Scientist: An arginine on one of the target's helices stands out at this site, a long, charged side chain beside a tyrosine and several glutamines. The protein is an antibiotic biosynthesis monooxygenase from Iodobacter ciconiae.

Target: MVGPVSPPPSNSNKHRPHTMSMYIFATLESLPHTVEEVRAVLRNMAVSSRQEPGCLHYQLLQSAEQPTLLHVFEEYKDAESISAHQASPHYQNYRQIISDKLARQPSVTIMTSLLTDRSGH

Starting 73-residue minibinder: EVSEEEREIRNALTALQILYDVVDSAPIGGAEKAIAKWFKDNRGLLTPKQRETFLRFARVYIKAARKAKRAQQ

Colleague: All structures and binding outcomes here come from computational prediction, without measurement. The binder's first helix lies against target strands and helices, its following loop reaches that arginine, R95, and its third helix runs along the target from A79 to P89. Each variant is compared with the template, the best design so far.

Scientist: Binder A12 grazes the target's M22. How does A12S affect the thermodynamic favourability of binding?

Colleague: It is predicted to go up, so S12 enters the template. Serine makes no lasting target contact, leaving the gain unexplained.

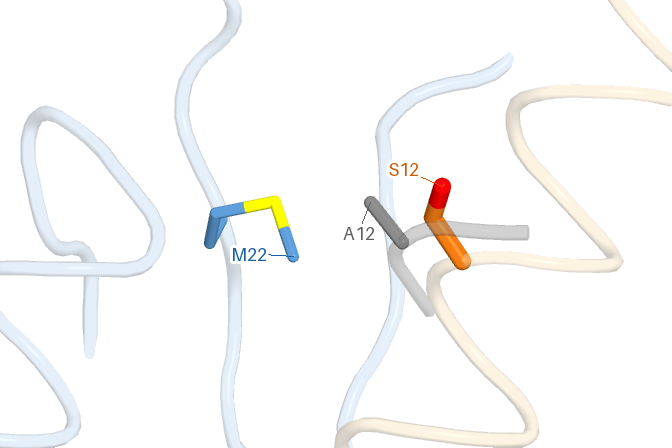
A12S near target M22, with the old side chain gray, the new orange and the target blue. Each close-up shows one of several predicted models, with close polar atoms joined by dashes; only those that persist from model to model count as bonds in the text.

Scientist: Binder V23 and Y61 rest on target Q86, Y61 also on A87, and D24 hydrogen-bonds to Q86, Y91 and R95. Does V23A+D24E+Y61R help or hurt?

Colleague: It hurts badly in the prediction, and no reliable pose emerges. Disturbing three partners of Q86 together may be too much.

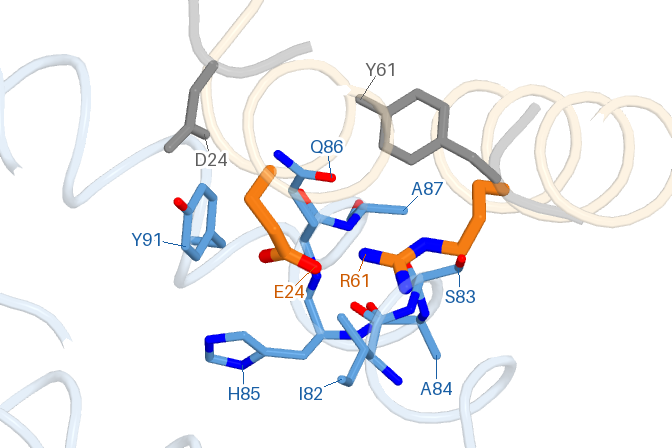
D24E and Y61R overlaid on the template's pose, near target Q86, A87 and Y91.

Scientist: Binder L16 touches target A79 and I110, I28 touches R95 and Q96, and Y61 covers Q86 and A87. Does L16V+I28P+Y61R sacrifice binding strength?

Colleague: Yes, much predicted strength is sacrificed, and the placement is again uncertain. Y61R recurs, but proline could also distort the loop.

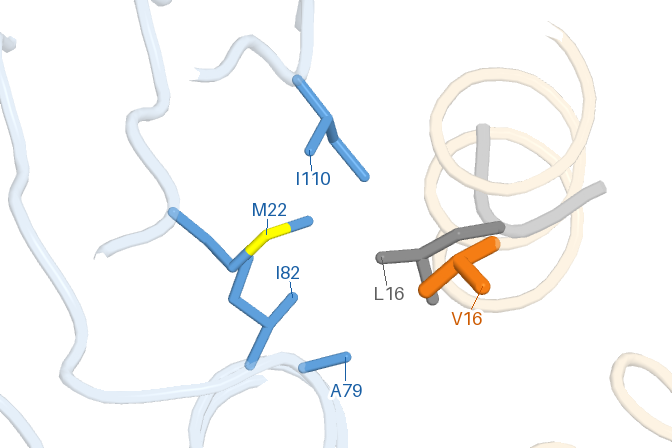
L16V overlaid on the template's pose, near target A79, I82 and I110.

Scientist: Binder E5 brushes target H18. Does E5Y bind more tightly than the template?

Colleague: No, about as tightly in the model, so E5 stays. The ring meets target M20, probably too peripheral a contact to matter.

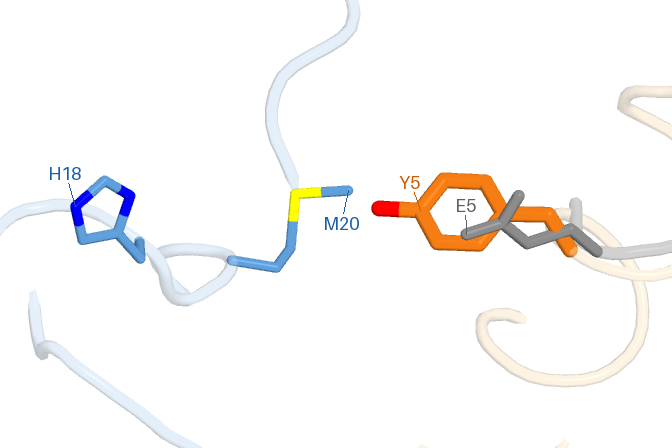
E5Y beside target H18 and M20.

Scientist: Binder V23 leans on target Q86, while S25 skims R95 and Q105. What does V23R+S25Y do to the favourability of binding?

Colleague: Predicted favourability drops sharply. Y25 lies against Q105 and R23's backbone bonds to R95, but binder L13, L16 and Y20 each lose a contact. The bulkier pair may unseat the helix.

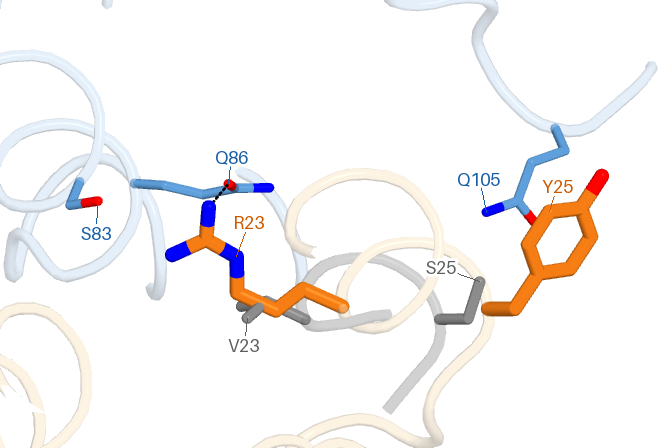
V23R and S25Y near target S83, Q86 and Q105.

Scientist: Binder L13 touches target M22 and I110 through T112, and F57 touches A79. Binder Y20 nestles among target I24, I82, Q86, V108 and I110, hydrogen-bonding to Y91 and, by its backbone, Q86. Does L13I+Y20H+F57Y help or hurt?

Colleague: Neither, by prediction, and the template stands. I13 keeps only M22 and T112, while Y57 adds E80. H20 retains Q86, V108 and I110, so these similar side chains apparently preserve enough.

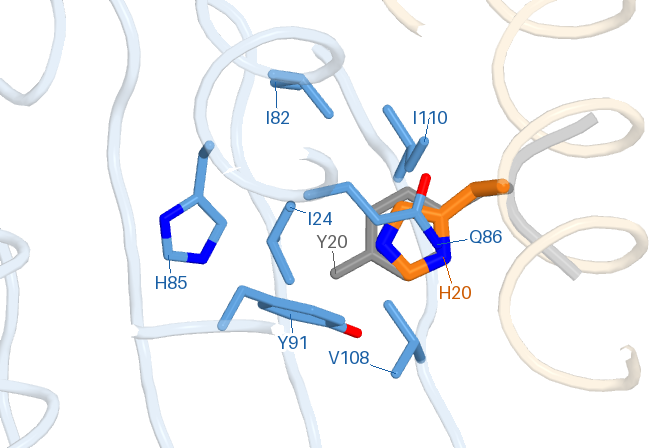
Y20H among target Q86, Y91, V108 and I110.

Scientist: Binder F57 sits on target A79, and K69 has no regular partner. Does F57N+K69A cost strength?

Colleague: No, predicted strength improves, and both join the template. N57 keeps A79 and hydrogen-bonds to the target's E80 backbone, while A69 stays clear. A small amide may suit this polar edge, though neither mutation is isolated.

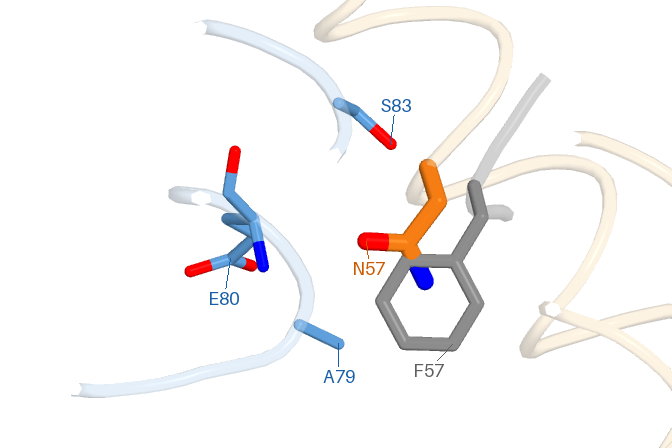
F57N beside target A79, E80 and S83.

Scientist: In the binder's loop, A26 makes a backbone hydrogen bond to target R95. Does A26M bind more tightly?

Colleague: No, far less tightly in the prediction, with no dependable pose. A backbone bond needs a close approach, which methionine's length may obstruct.

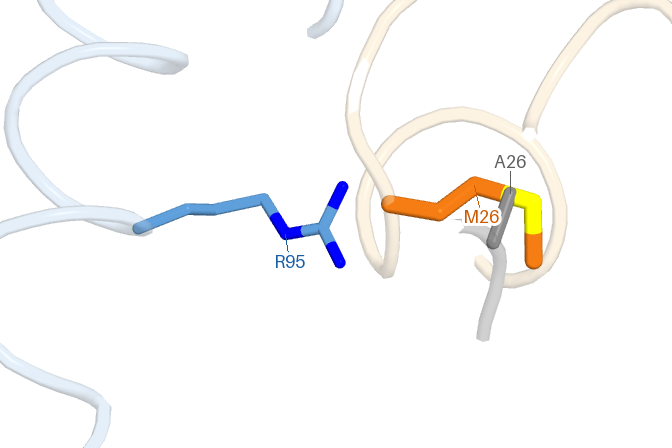
A26M overlaid on the template's pose, beside target R95.

Scientist: Binder L16 now rests on target A79, and I28 on R95. How does favourability respond to L16A+I28V?

Colleague: It is essentially unaffected in the model, and neither is kept. A16 only grazes A79 and I110, V28 touches R95 and Q96, and binder N57 loses its E80 bond. Both positions seem to tolerate trimming.

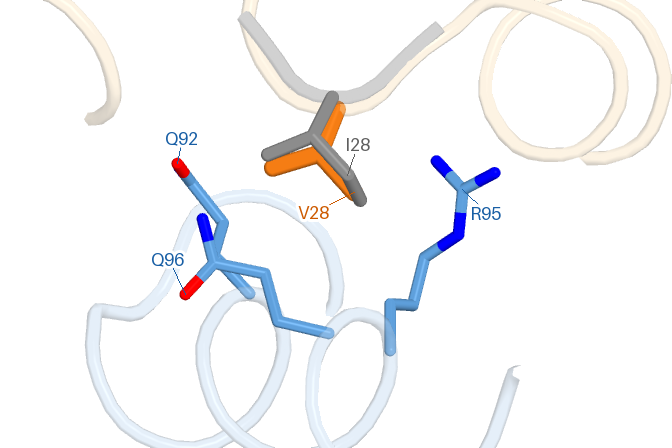
I28V near target Q92, R95 and Q96.

Scientist: Binder I9 touches target M20, V23 touches Q86, and Y61 spans Q86 and A87. Is I9L+V23D+Y61N a help or a hindrance?

Colleague: A severe predicted hindrance, with no convincing pose. Small polar side chains probably cover Q86 poorly, though the blame cannot be divided.

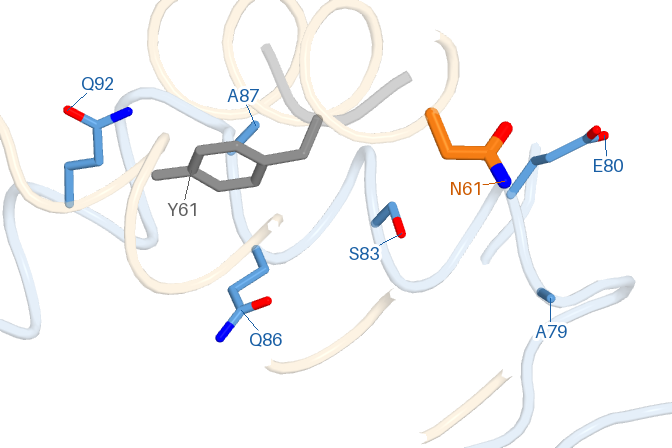
Y61N overlaid on the template's pose, near target S83, Q86 and A87.

Scientist: Binder I9 meets target M20, and Y20 lies among I82, Q86, V108 and I110, bonded to Y91. Does I9L+Y20K sacrifice strength?

Colleague: Yes, predicted strength falls. L9 moves to target T112. K20 keeps the hydrogen bonds and most packing, exchanging I82 for I24, but its charge may be unwelcome among these hydrophobic residues.

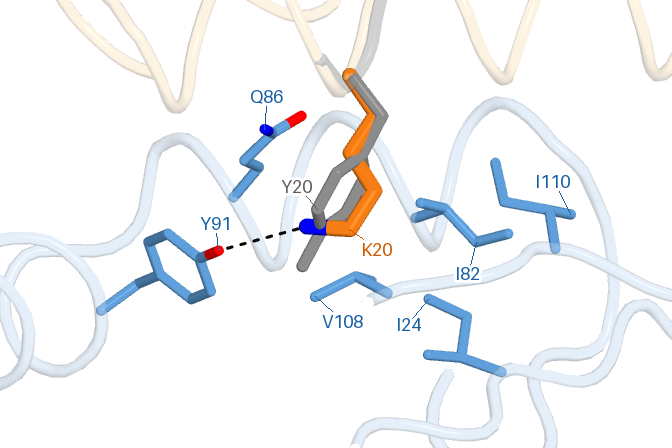
Y20K among target I24, Q86, Y91, V108 and I110.

Scientist: From that same pocket, does Y20H alone bind more tightly?

Colleague: No, about as tightly by prediction, so Y20 remains. Histidine gives up target I82 and the Y91 bond but holds Q86, V108 and I110. That particular bond appears dispensable.

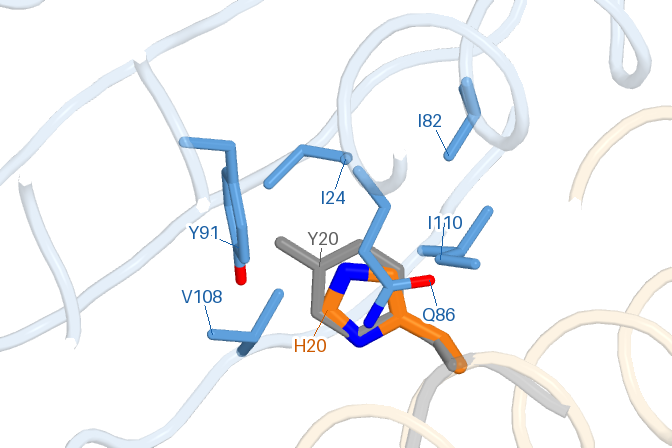
Y20H near target I82, Q86, Y91, V108 and I110.

Scientist: Binder D24 hydrogen-bonds to target Q86 and Y91, presses against Y91, and bonds to R95 through its backbone. How does D24L affect favourability?

Colleague: It goes down steeply in the model. Leucine touches only target V108, binder Y20 loses its Q86 bond, and L13 loses M111. A hydrocarbon side chain cannot accept hydrogen bonds, so the polar network probably unravels.

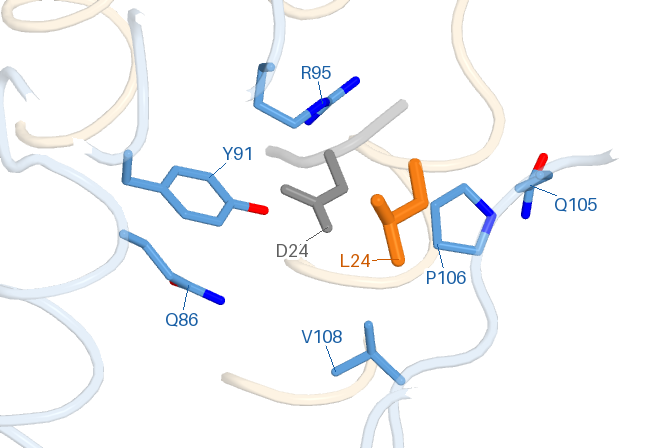
D24L near target Q86, Y91, R95 and V108.

Scientist: Binder L16 touches target A79, Y20 occupies its pocket by V108 and I110, and Y61 covers Q86 and A87. Does L16G+Y20W+Y61L help or hurt?

Colleague: It is predicted to hurt greatly. G16 merely brushes I110, yet W20 reaches target I24, H85 and Y91 while losing I110, L61 adds S83, and binder D24 gains a salt bridge with R95. The contacts hardly explain the loss, though glycine may destabilise the helix.

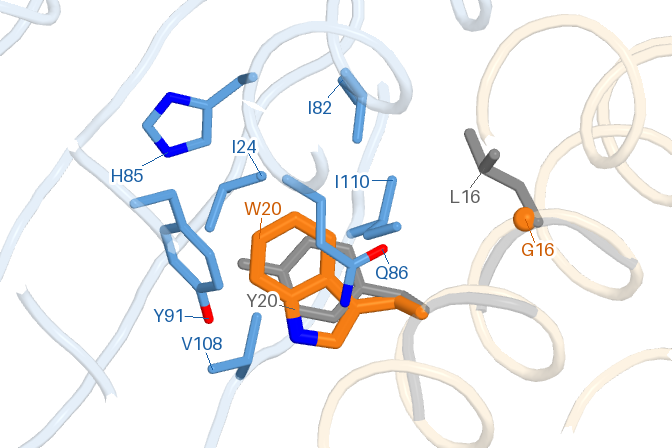
Y20W and L16G near target I82, H85, Q86, Y91 and I110.

Scientist: Binder I9 rests on target M20, and D24 links Q86, Y91 and R95. Does I9L+D24Y give up strength?

Colleague: Yes, a great deal of predicted strength. The pose shifts, neither new residue holds the target, and binder I28 and N57 come off R95 and A79. Tyrosine is probably too large for aspartate's niche.

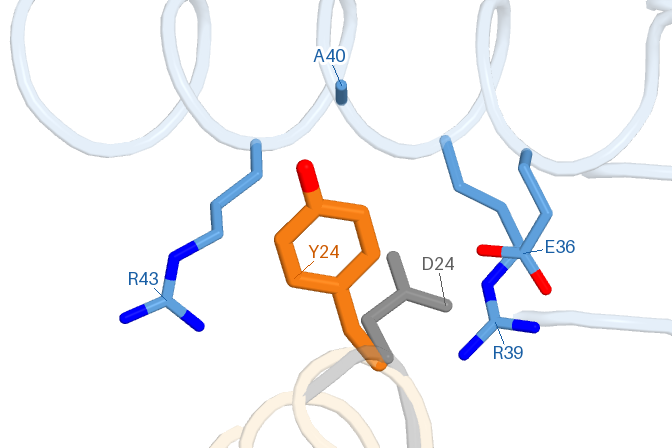
D24Y with the template overlaid on the variant's pose, near target E36, R39, A40 and R43.

Scientist: With binder L16 on target A79 and D24 in that network, does L16A+D24N bind more tightly?

Colleague: No, less tightly in the model. N24 keeps the hydrogen bonds but loses packing against Y91, A16 makes only glancing contact, and binder N57's E80 bond disappears. Since L16A is tolerated alongside I28V, suspicion falls on D24N, perhaps because negative charge suits the neighbourhood of R95.

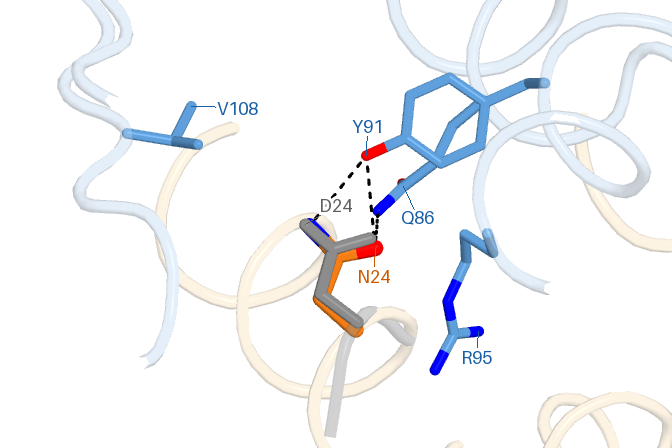
D24N near target Q86, Y91, R95 and V108.

Scientist: Binder S12 and R51 have no consistent contacts, and A64 just reaches target A87. What happens to favourability with S12K+R51Q+A64V?

Colleague: Predicted favourability rises, and all three enter the template. V64 settles on target A84 and A87, K12 skims A79, and Q51 stays clear. Valine plausibly fills space over the two alanines, but the credit belongs to the set.

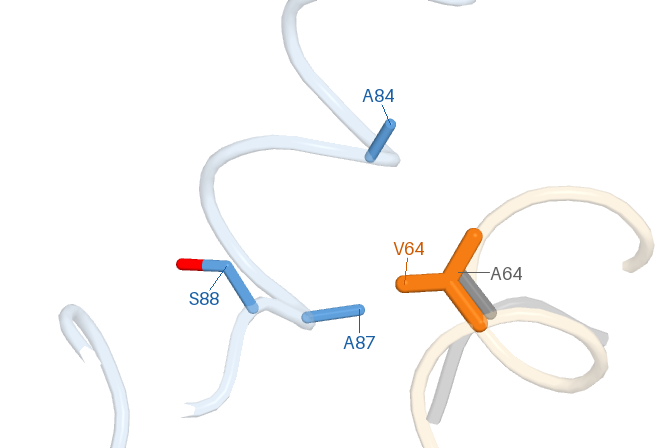
A64V beside target A84, A87 and S88.

Scientist: Binder Q17 hydrogen-bonds to the backbone of target V108 and I110, and V60 sits against E80 and S83. Does Q17I+V60L help or hurt?

Colleague: It hurts heavily in the prediction, leaving no trustworthy pose. Isoleucine's side chain cannot bond to the strand, and leucine may crowd the helix. Either could be responsible.

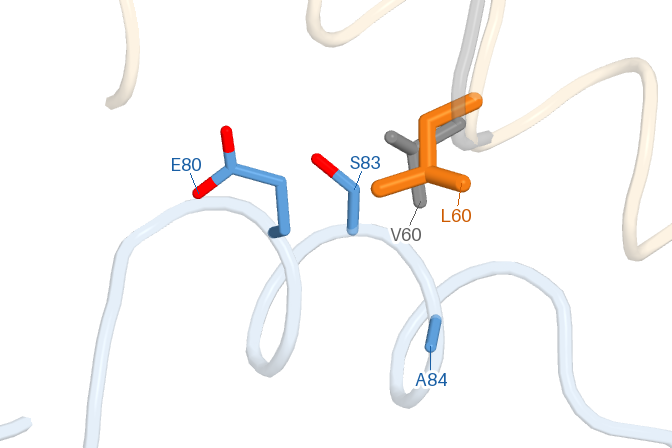
V60L near target E80, S83 and A84.

Scientist: Binder N57 touches target A79 and bonds to S83 and the E80 backbone, while Q72 grazes P89. Does N57D+Q72V sacrifice strength?

Colleague: Yes, predicted strength declines, although binder L16 and Y20 gain packing. V72 leaves the target. D57 keeps the S83 bond but loses the one to E80 and puts negative charge beside that glutamate, suggesting repulsion.

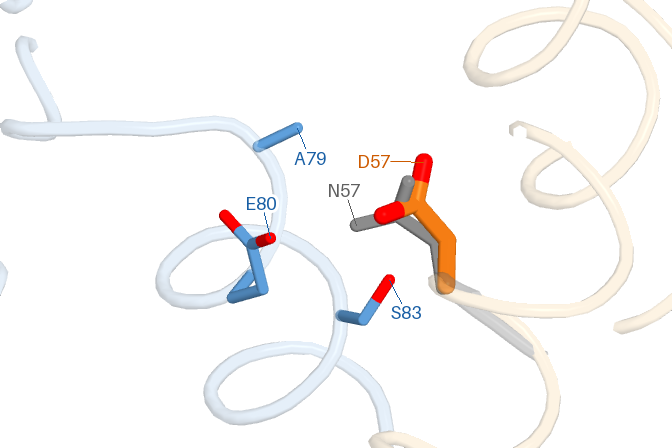
N57D beside target A79, E80 and S83.

Scientist: Which design comes out best overall?

Colleague: The one carrying A12K+R51Q+F57N+A64V+K69A. It is predicted to bind far better than the start, with a confidently modelled interface.

Final design: EVSEEEREIRNKLTALQILYDVVDSAPIGGAEKAIAKWFKDNRGLLTPKQQETFLRNARVYIKVARKAARAQQ

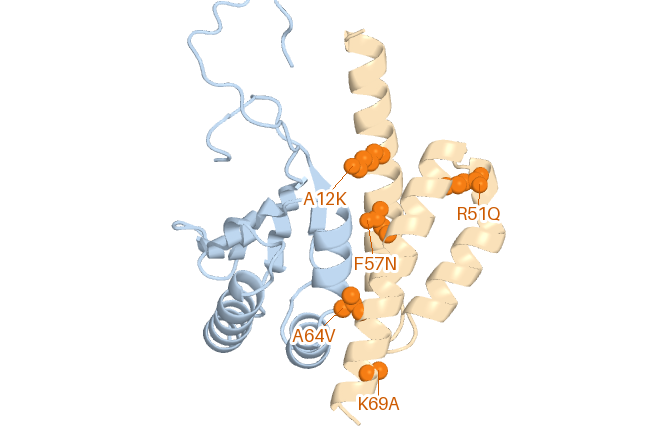
The final complex, with the target pale blue, the binder pale orange and side chains changed from the start as orange spheres.

Scientist: So what does this target want from a binder?

Colleague: The predictions favor a polar centre surrounded by closely fitted packing. Binder D24 links target Q86, Y91 and R95, with a small A26 nearby whose backbone also meets R95. Position 20 suits tyrosine or histidine against target V108 and I110. Binder Q17 bonds to that strand's backbone and L13 packs further along it, while V23 and Y61 cover target Q86, though these four are changed only in combinations. On the third helix, the favored design has neutral N57 by target E80, and compact valines at 60 and 64 over S83, A84 and A87.

Binder positions 16 and 28 tolerate some shrinking. The predictions argue most directly against leucine at 24 and methionine at 26. More tentatively, avoid bulk or loss of charge at 24, lysine at 20, glycine at 16 and an acid facing the target's E80.